Client: My target is an ArsR family transcriptional regulator from Pseudonocardiaceae.

Target sequence: MDSGGHKRCVPLGQGMDPAEARRIAEIFKALSSPVRLELLRLLQLAPSGESCVCDLVDSVGLSQGTVSHHLRVLAEAGLVRGERRGTWGWYVAIPERLEEVGRLLGQPIGSM

Starting binder: SAEEEFKEAFKNFREAQKRVPRTFMDYLSAVRRGDEEATDRSAEAFLDAYDNFEDKLDAYAEKFGEYIEEQKRKAQ

The predicted pose of the binder on its target:
């Protein structure tokens, strides 16, 4: 196998640092919840990609506090964006980010 | 050897890593086309793929750390 002509004797040469891998994996950790996948699905199915927190609460059948917590986890991962419109919290899915996330772990970590 | 264990853990980690984006993209595709059964199946497949990936990453991180510490001692 032709790998001897380059700097490939040790996996370190491709950004194989586990700490770097964990930072990228945190995005998928935010998605590793049935509730958060359902919330994301509801946002993707909304005509504009956004919903207010009340509508999401009605759909998933959990408390507003619980739903808001899960949305904050998604927002911290950059998968949704929350904003206030008057007294209501609204959340928007970020479609380009979702597609970008699918590509992130499909490549060697160090090549991002 | 420590190097062999590290390389095996890395290989296992890379295999697990590939499943995560594949299953997630299957989920996104199923959601877009409104296929509820495929959405449920792909969501479960993604959750399983992520759990396995996390286990393999933990194992890889452990062997990586052991290998790096051994290399540092040899360089002193």

Consultant: All the structures and binding outcomes here are computed, not measured.

Client: The first candidate combines V31E and Y67N. Binder V31 rests against target R41, Q44 and L45, while Y67 has no steady contact. Is it worth synthesizing for tighter binding?

Consultant: No, it probably binds far worse, and no reliable pose emerges. A charged glutamate may suit the spot beside target L45 poorly, though Y67N could also contribute.

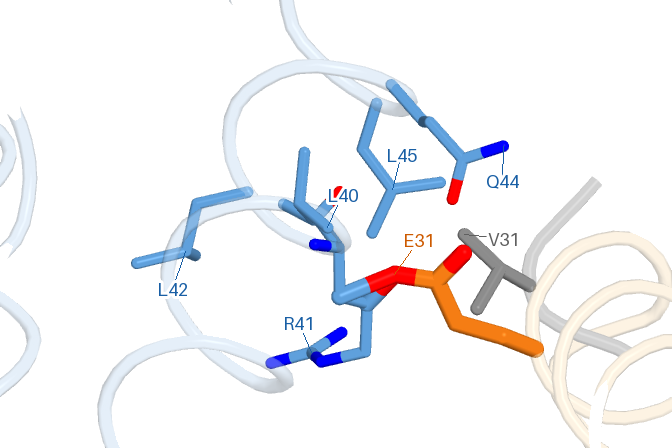
V31E near target R41, Q44 and L45, with the old side chain gray, the new one orange and target residues blue. Each close-up shows one of several predicted models, with close polar atoms joined by dashes; the description keeps to bonds found in a majority of the models.

Client: Next are R14E and Y60F. Binder R14 has no steady contact; Y60 touches target P18 and hydrogen-bonds to the M16 backbone. Tell me plainly whether they help or harm.

Consultant: Neither, really, in the prediction, so the template stays. E14 remains unengaged, F60 lies against target M16 and P18, and binder Q17 loses target L105. The ring may matter more than its hydroxyl.

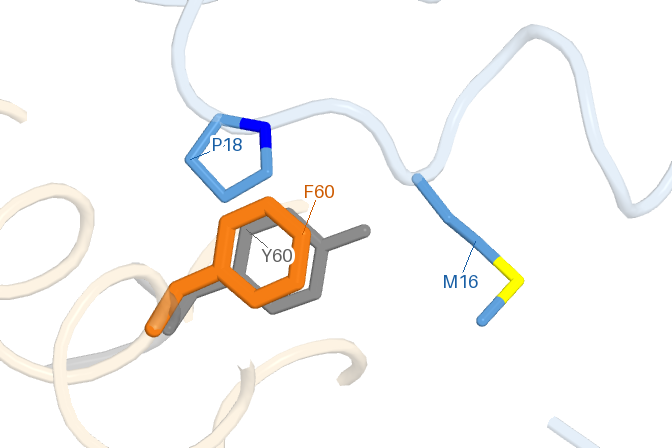
Y60F with target M16 and P18.

Client: Binder F6 makes no lasting contact. Does F6L undermine what the template does well?

Consultant: No, it is predicted to keep pace, and the template is unchanged. L6 is equally unengaged, which probably explains the tie, although binder R32 loses its salt bridge to target E99.

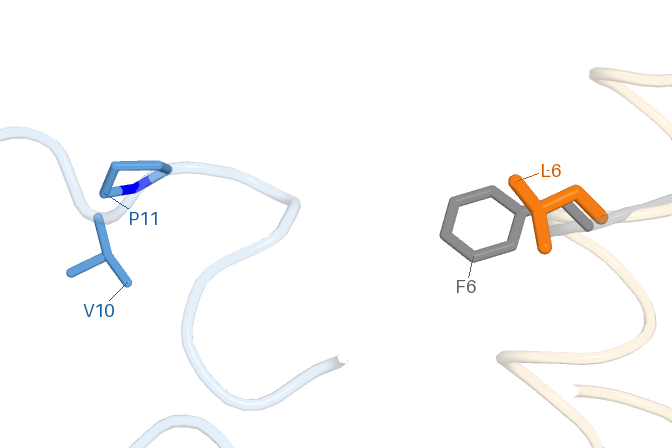
F6L near target V10 and P11.

Client: Binder Y27 touches target L37 and hydrogen-bonds to its backbone, Y50 lies against target F28, K29 and S32, and Y60 meets target M16 and P18. How is binding affected by Y27V, Y50F and Y60F together?

Consultant: Very negatively, by prediction, with no trustworthy pose. Y60F was tolerated earlier, so suspicion falls on the others. Valine lacks Y27's reach and hydroxyl, but I can't separate that from Y50F.

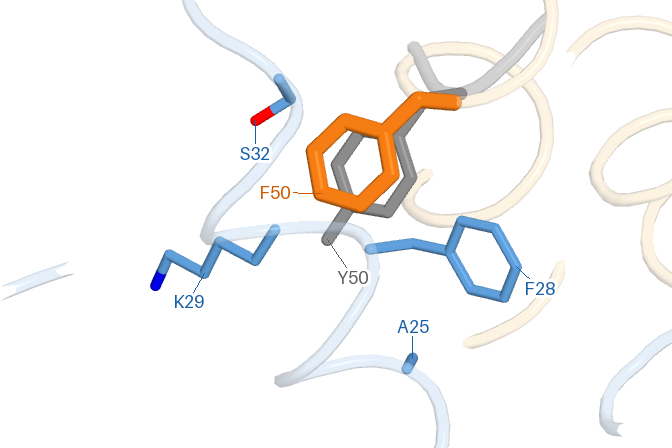
Y50F laid onto the earlier design's pose, with target A25, F28, K29 and S32.

Client: Binder T39 grazes target R41, and F46 nestles against target F28, L31 and L37. Good or bad for binding: T39E with F46Y?

Consultant: Very bad, as modelled; the complex is unresolved. Burying a hydroxyl among those greasy side chains could be costly, though T39E may share the blame.

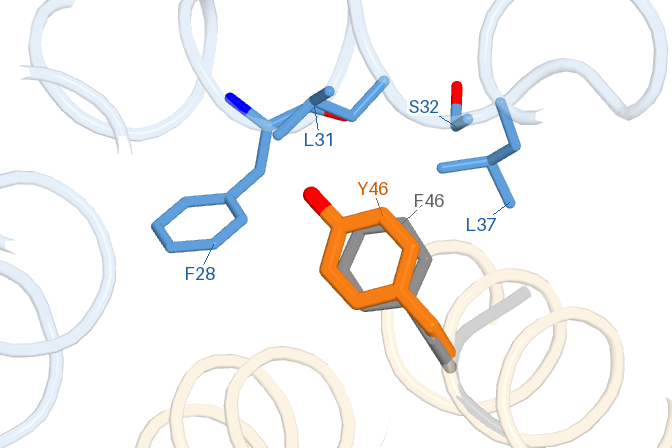
F46Y laid onto the earlier design's pose, with target F28, L31, S32 and L37.

Client: Binder A43 only brushes target L37. Is A43F worth making?

Consultant: No, expect much weaker binding. No dependable pose is found, perhaps because a large ring cannot fit where a methyl group sat.

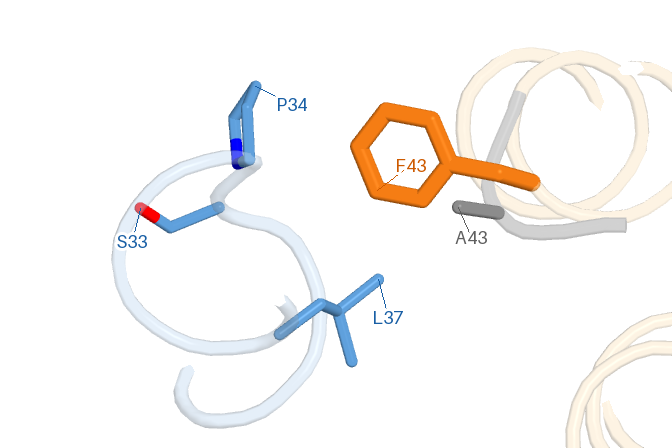
A43F near target S33, P34 and L37.

Client: Does R14I help or harm, given that binder R14 has no steady partner?

Consultant: It harms predicted binding, and the pose becomes uncertain. The contacts don't explain this, especially as glutamate was tolerated here.

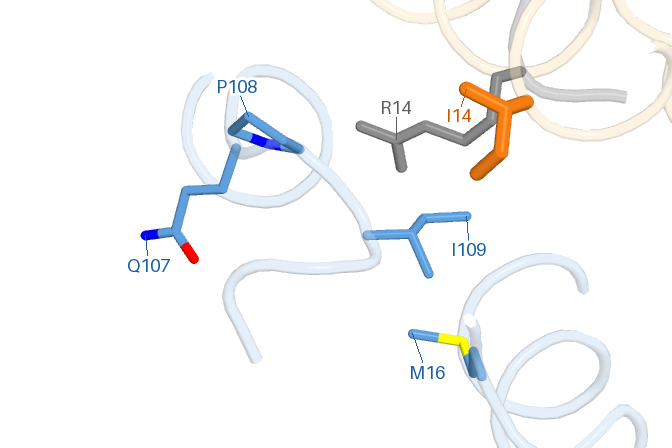
R14I near target M16, Q107, P108 and I109.

Client: Binder F24 sits against target F28, L31 and L98. Does F24E undermine the template?

Consultant: Yes, severely in the prediction, leaving no credible pose. Glutamate probably removes a hydrophobic anchor and puts a charge in its place.

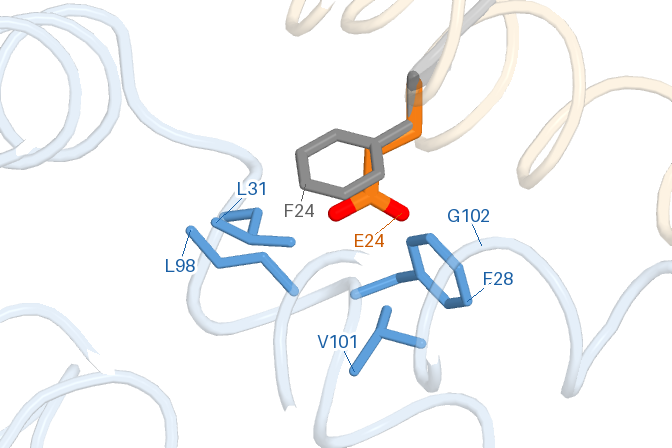
F24E laid onto the earlier design's pose, with target F28, L31, L98, V101 and G102.

Client: Binder E36 has no consistent target contact. How does E36R affect binding?

Consultant: Positively, according to the prediction, and it becomes the template. R36 forms a salt bridge with target E38 and lies against target R41. The new charge pair apparently outweighs both R41's like charge and some packing lost elsewhere.

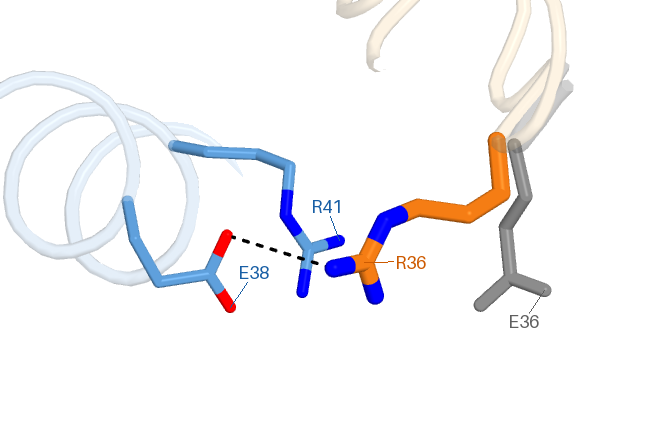
E36R with target E38 and R41.

Client: Binder Y50 covers target F28, K29 and S32, and D58 forms a salt bridge with target R22. Are Y50A and D58W good or bad?

Consultant: Bad, by a wide computed margin. A50 scarcely reaches target F28 and S32, W58 finds no steady partner, and other packing loosens. Losing the ring, the salt bridge or both could be responsible.

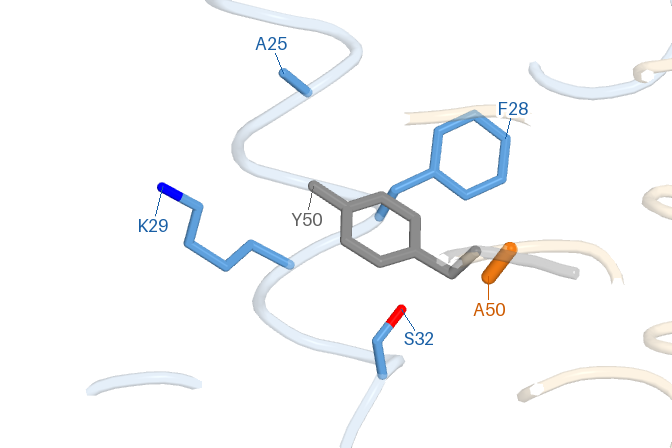
Y50A with target A25, F28, K29 and S32.

Client: Consider R14M with M25R. Binder R14 is unengaged, and M25 touches target G102. Is this candidate worth synthesizing?

Consultant: Yes, likely worth it: predicted binding improves, and both replacements join the template. R25 still touches target G102 and now hydrogen-bonds to its backbone, while binder F24 gains target L40. M14 has no steady contact, so arginine's bond is the likelier cause, though it isn't tested alone.

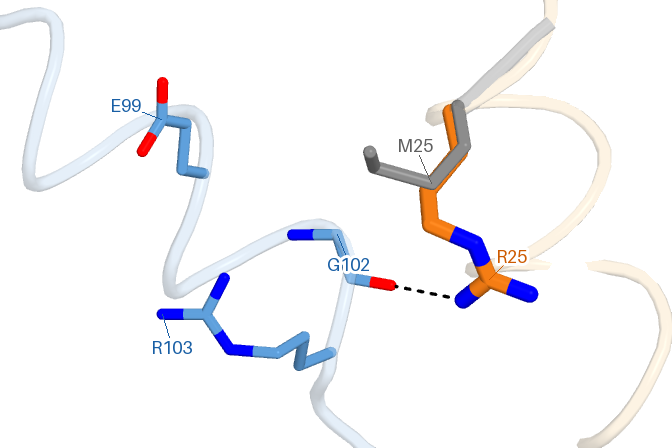
M25R with target E99, G102 and R103.

Client: Binder Y27 now hydrogen-bonds to the backbones of target L37 and R41, and leans on L37. Plainly, does Y27R help or harm?

Consultant: It harms predicted binding greatly. R27 holds no steady contact, the pose shifts, and binder F24 loses target L40. A flexible, charged chain seems unable to replace tyrosine's flat ring and well-placed hydroxyl.

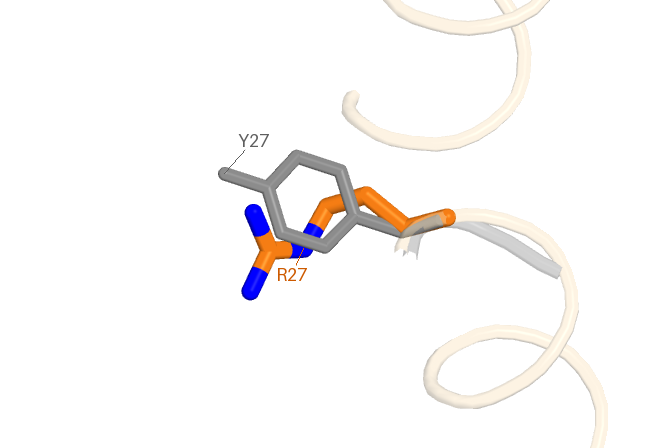
Y27R with the old binder laid onto the new pose, where no target residue is close enough to draw.

Client: Binder L57 contacts target A21 and R22. Does L57F undermine the template?

Consultant: Yes, modelled binding drops. F57 adds target P18, but binder D58 loses its salt bridge to target R22, and F53 loses target L105. The larger ring may disturb its neighbours in this template.

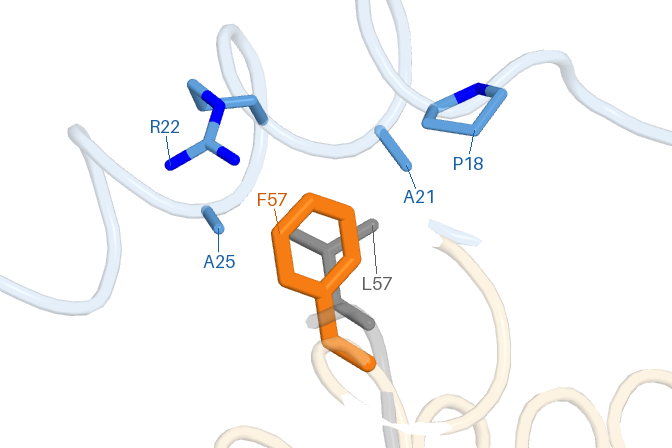
L57F with target P18, A21, R22 and A25.

Client: Binder F24 currently meets target L31, L40 and V101. What does F24V do to binding?

Consultant: The predicted effect is strongly negative, with no convincing pose. Together with F24E, this suggests the site needs bulk as well as hydrophobicity.

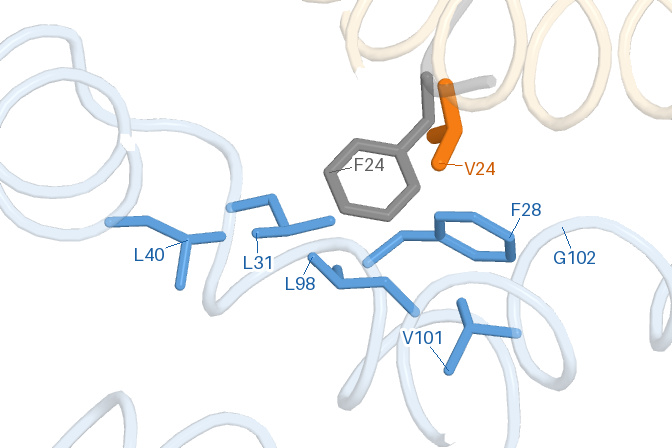
F24V with target F28, L31, L40, L98, V101 and G102.

Client: Binder F10 touches target G15, while Q17 touches target L105 and hydrogen-bonds to its backbone. Good or bad: F10Y plus Q17L?

Consultant: Good, in the prediction, and this is the new template. Y10 keeps target G15 and adds a hydrogen bond to the M16 backbone. L17 gives up glutamine's bond but nestles against target M16 and L105. Either a firmer grip on the loop or the greasier contact could explain the gain.

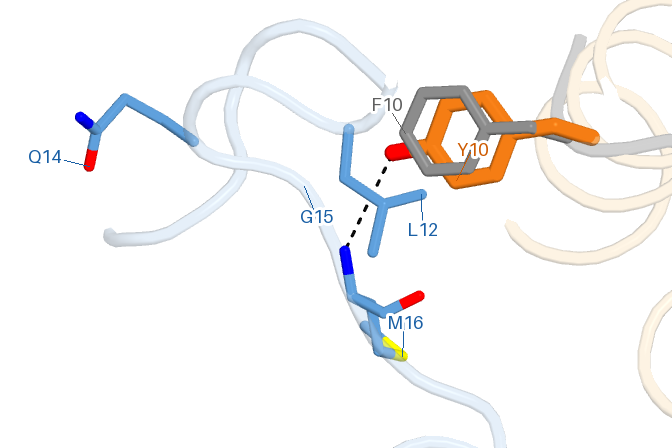
F10Y with target L12, Q14, G15 and M16.

Client: Now take F6N, P21S and L57F. Binder F6 currently touches target P11, P21 touches target F28 and L105, and L57 touches target A21 and R22. Should I synthesize this for tighter binding?

Consultant: Yes, it probably binds better, and all three carry forward. N6 hydrogen-bonds to target Q14, S21 bonds to the target L104 backbone, and F57 adds target A25. Binder Y10 engages the loop more closely, though Y27 and Y50 give up backbone bonds. Removing proline may also relax the first helix. Since L57F alone was unfavorable earlier, its partners may compensate for it or change how it fits.

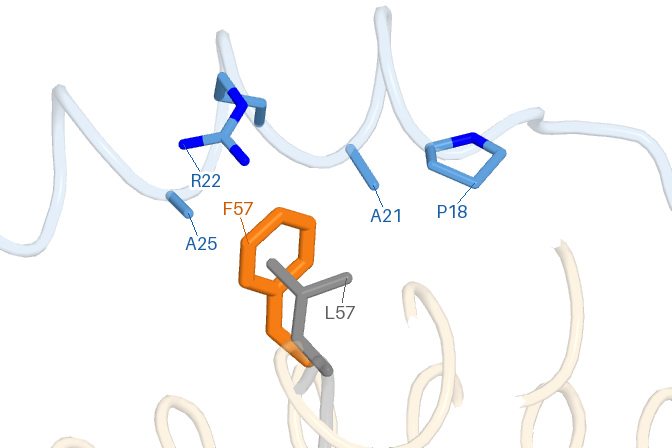
L57F with target P18, A21, R22 and A25.

Client: Binder F13 rests on target M16 and A21. Y60 touches target P18 and hydrogen-bonds to Q14 and the M16 backbone. Do F13Y and Y60V help or harm?

Consultant: They harm predicted binding badly. Y13 only skims target A21, R22 and A25, V60 has no steady contact, and binder N6 and Y10 lose their hold on target Q14. Phenylalanine was tolerated at 60, so losing the ring may be the problem, but F13Y could matter too.

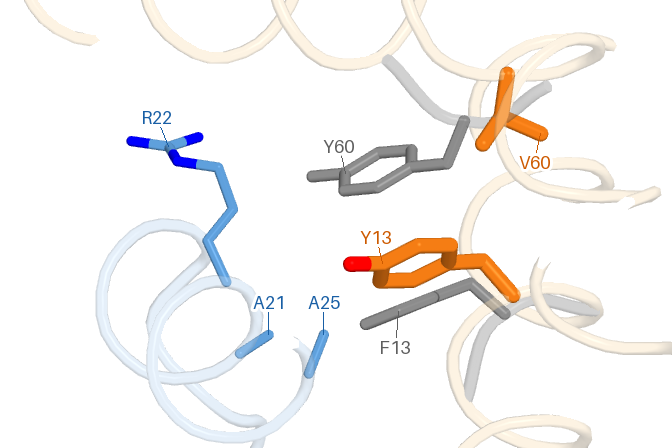
Y60V and F13Y with the old binder laid onto the new pose, near target A21, R22 and A25.

Client: Which design comes out best, and what does this target want?

Consultant: The best carries F6N, F10Y, R14M, Q17L, P21S, M25R, E36R and L57F. It is predicted to bind far better than the start, with a confidently modelled interface.

Final binder: SAEEENKEAYKNFMEALKRVSRTFRDYLSAVRRGDREATDRSAEAFLDAYDNFEDKFDAYAEKFGEYIEEQKRKAQ

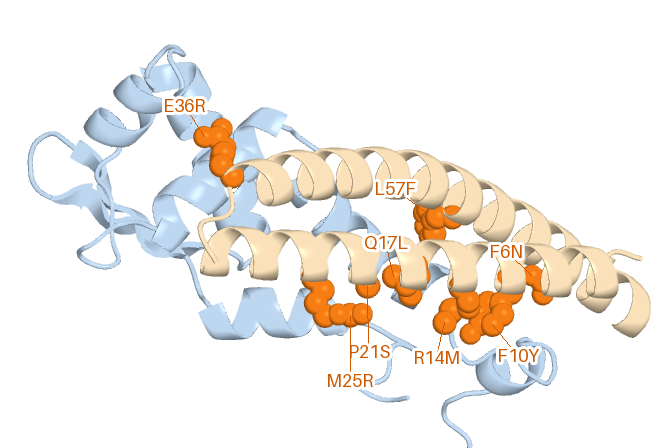
The whole final complex, with the target pale blue, the binder pale orange and side chains that differ from the start as orange spheres.

Consultant: The predictions favor an aromatic core against the target's hydrophobic helices. The clearest cases are binder F24, against target L31, L40, L98 and V101, and Y27, which pairs packing with a bond to the target L37 backbone. They also favor keeping binder F46 and Y50 around target F28, V31 beside target L45, F13 near target A21, and a ring at 60 by target P18, though that evidence comes from combined replacements.

Around the core, they favor polar groups with definite partners: binder R36 for target E38, and, less certainly, R25 and S21 for the backbones of target G102 and L104, with N6 and Y10 for the target's Q14 to M16 loop. Binder L17 adds a greasy contact with target F28, while F57 seems to depend on context.

They argue against shrinking or charging the core aromatics, putting bulk at binder position 43, or using isoleucine at 14.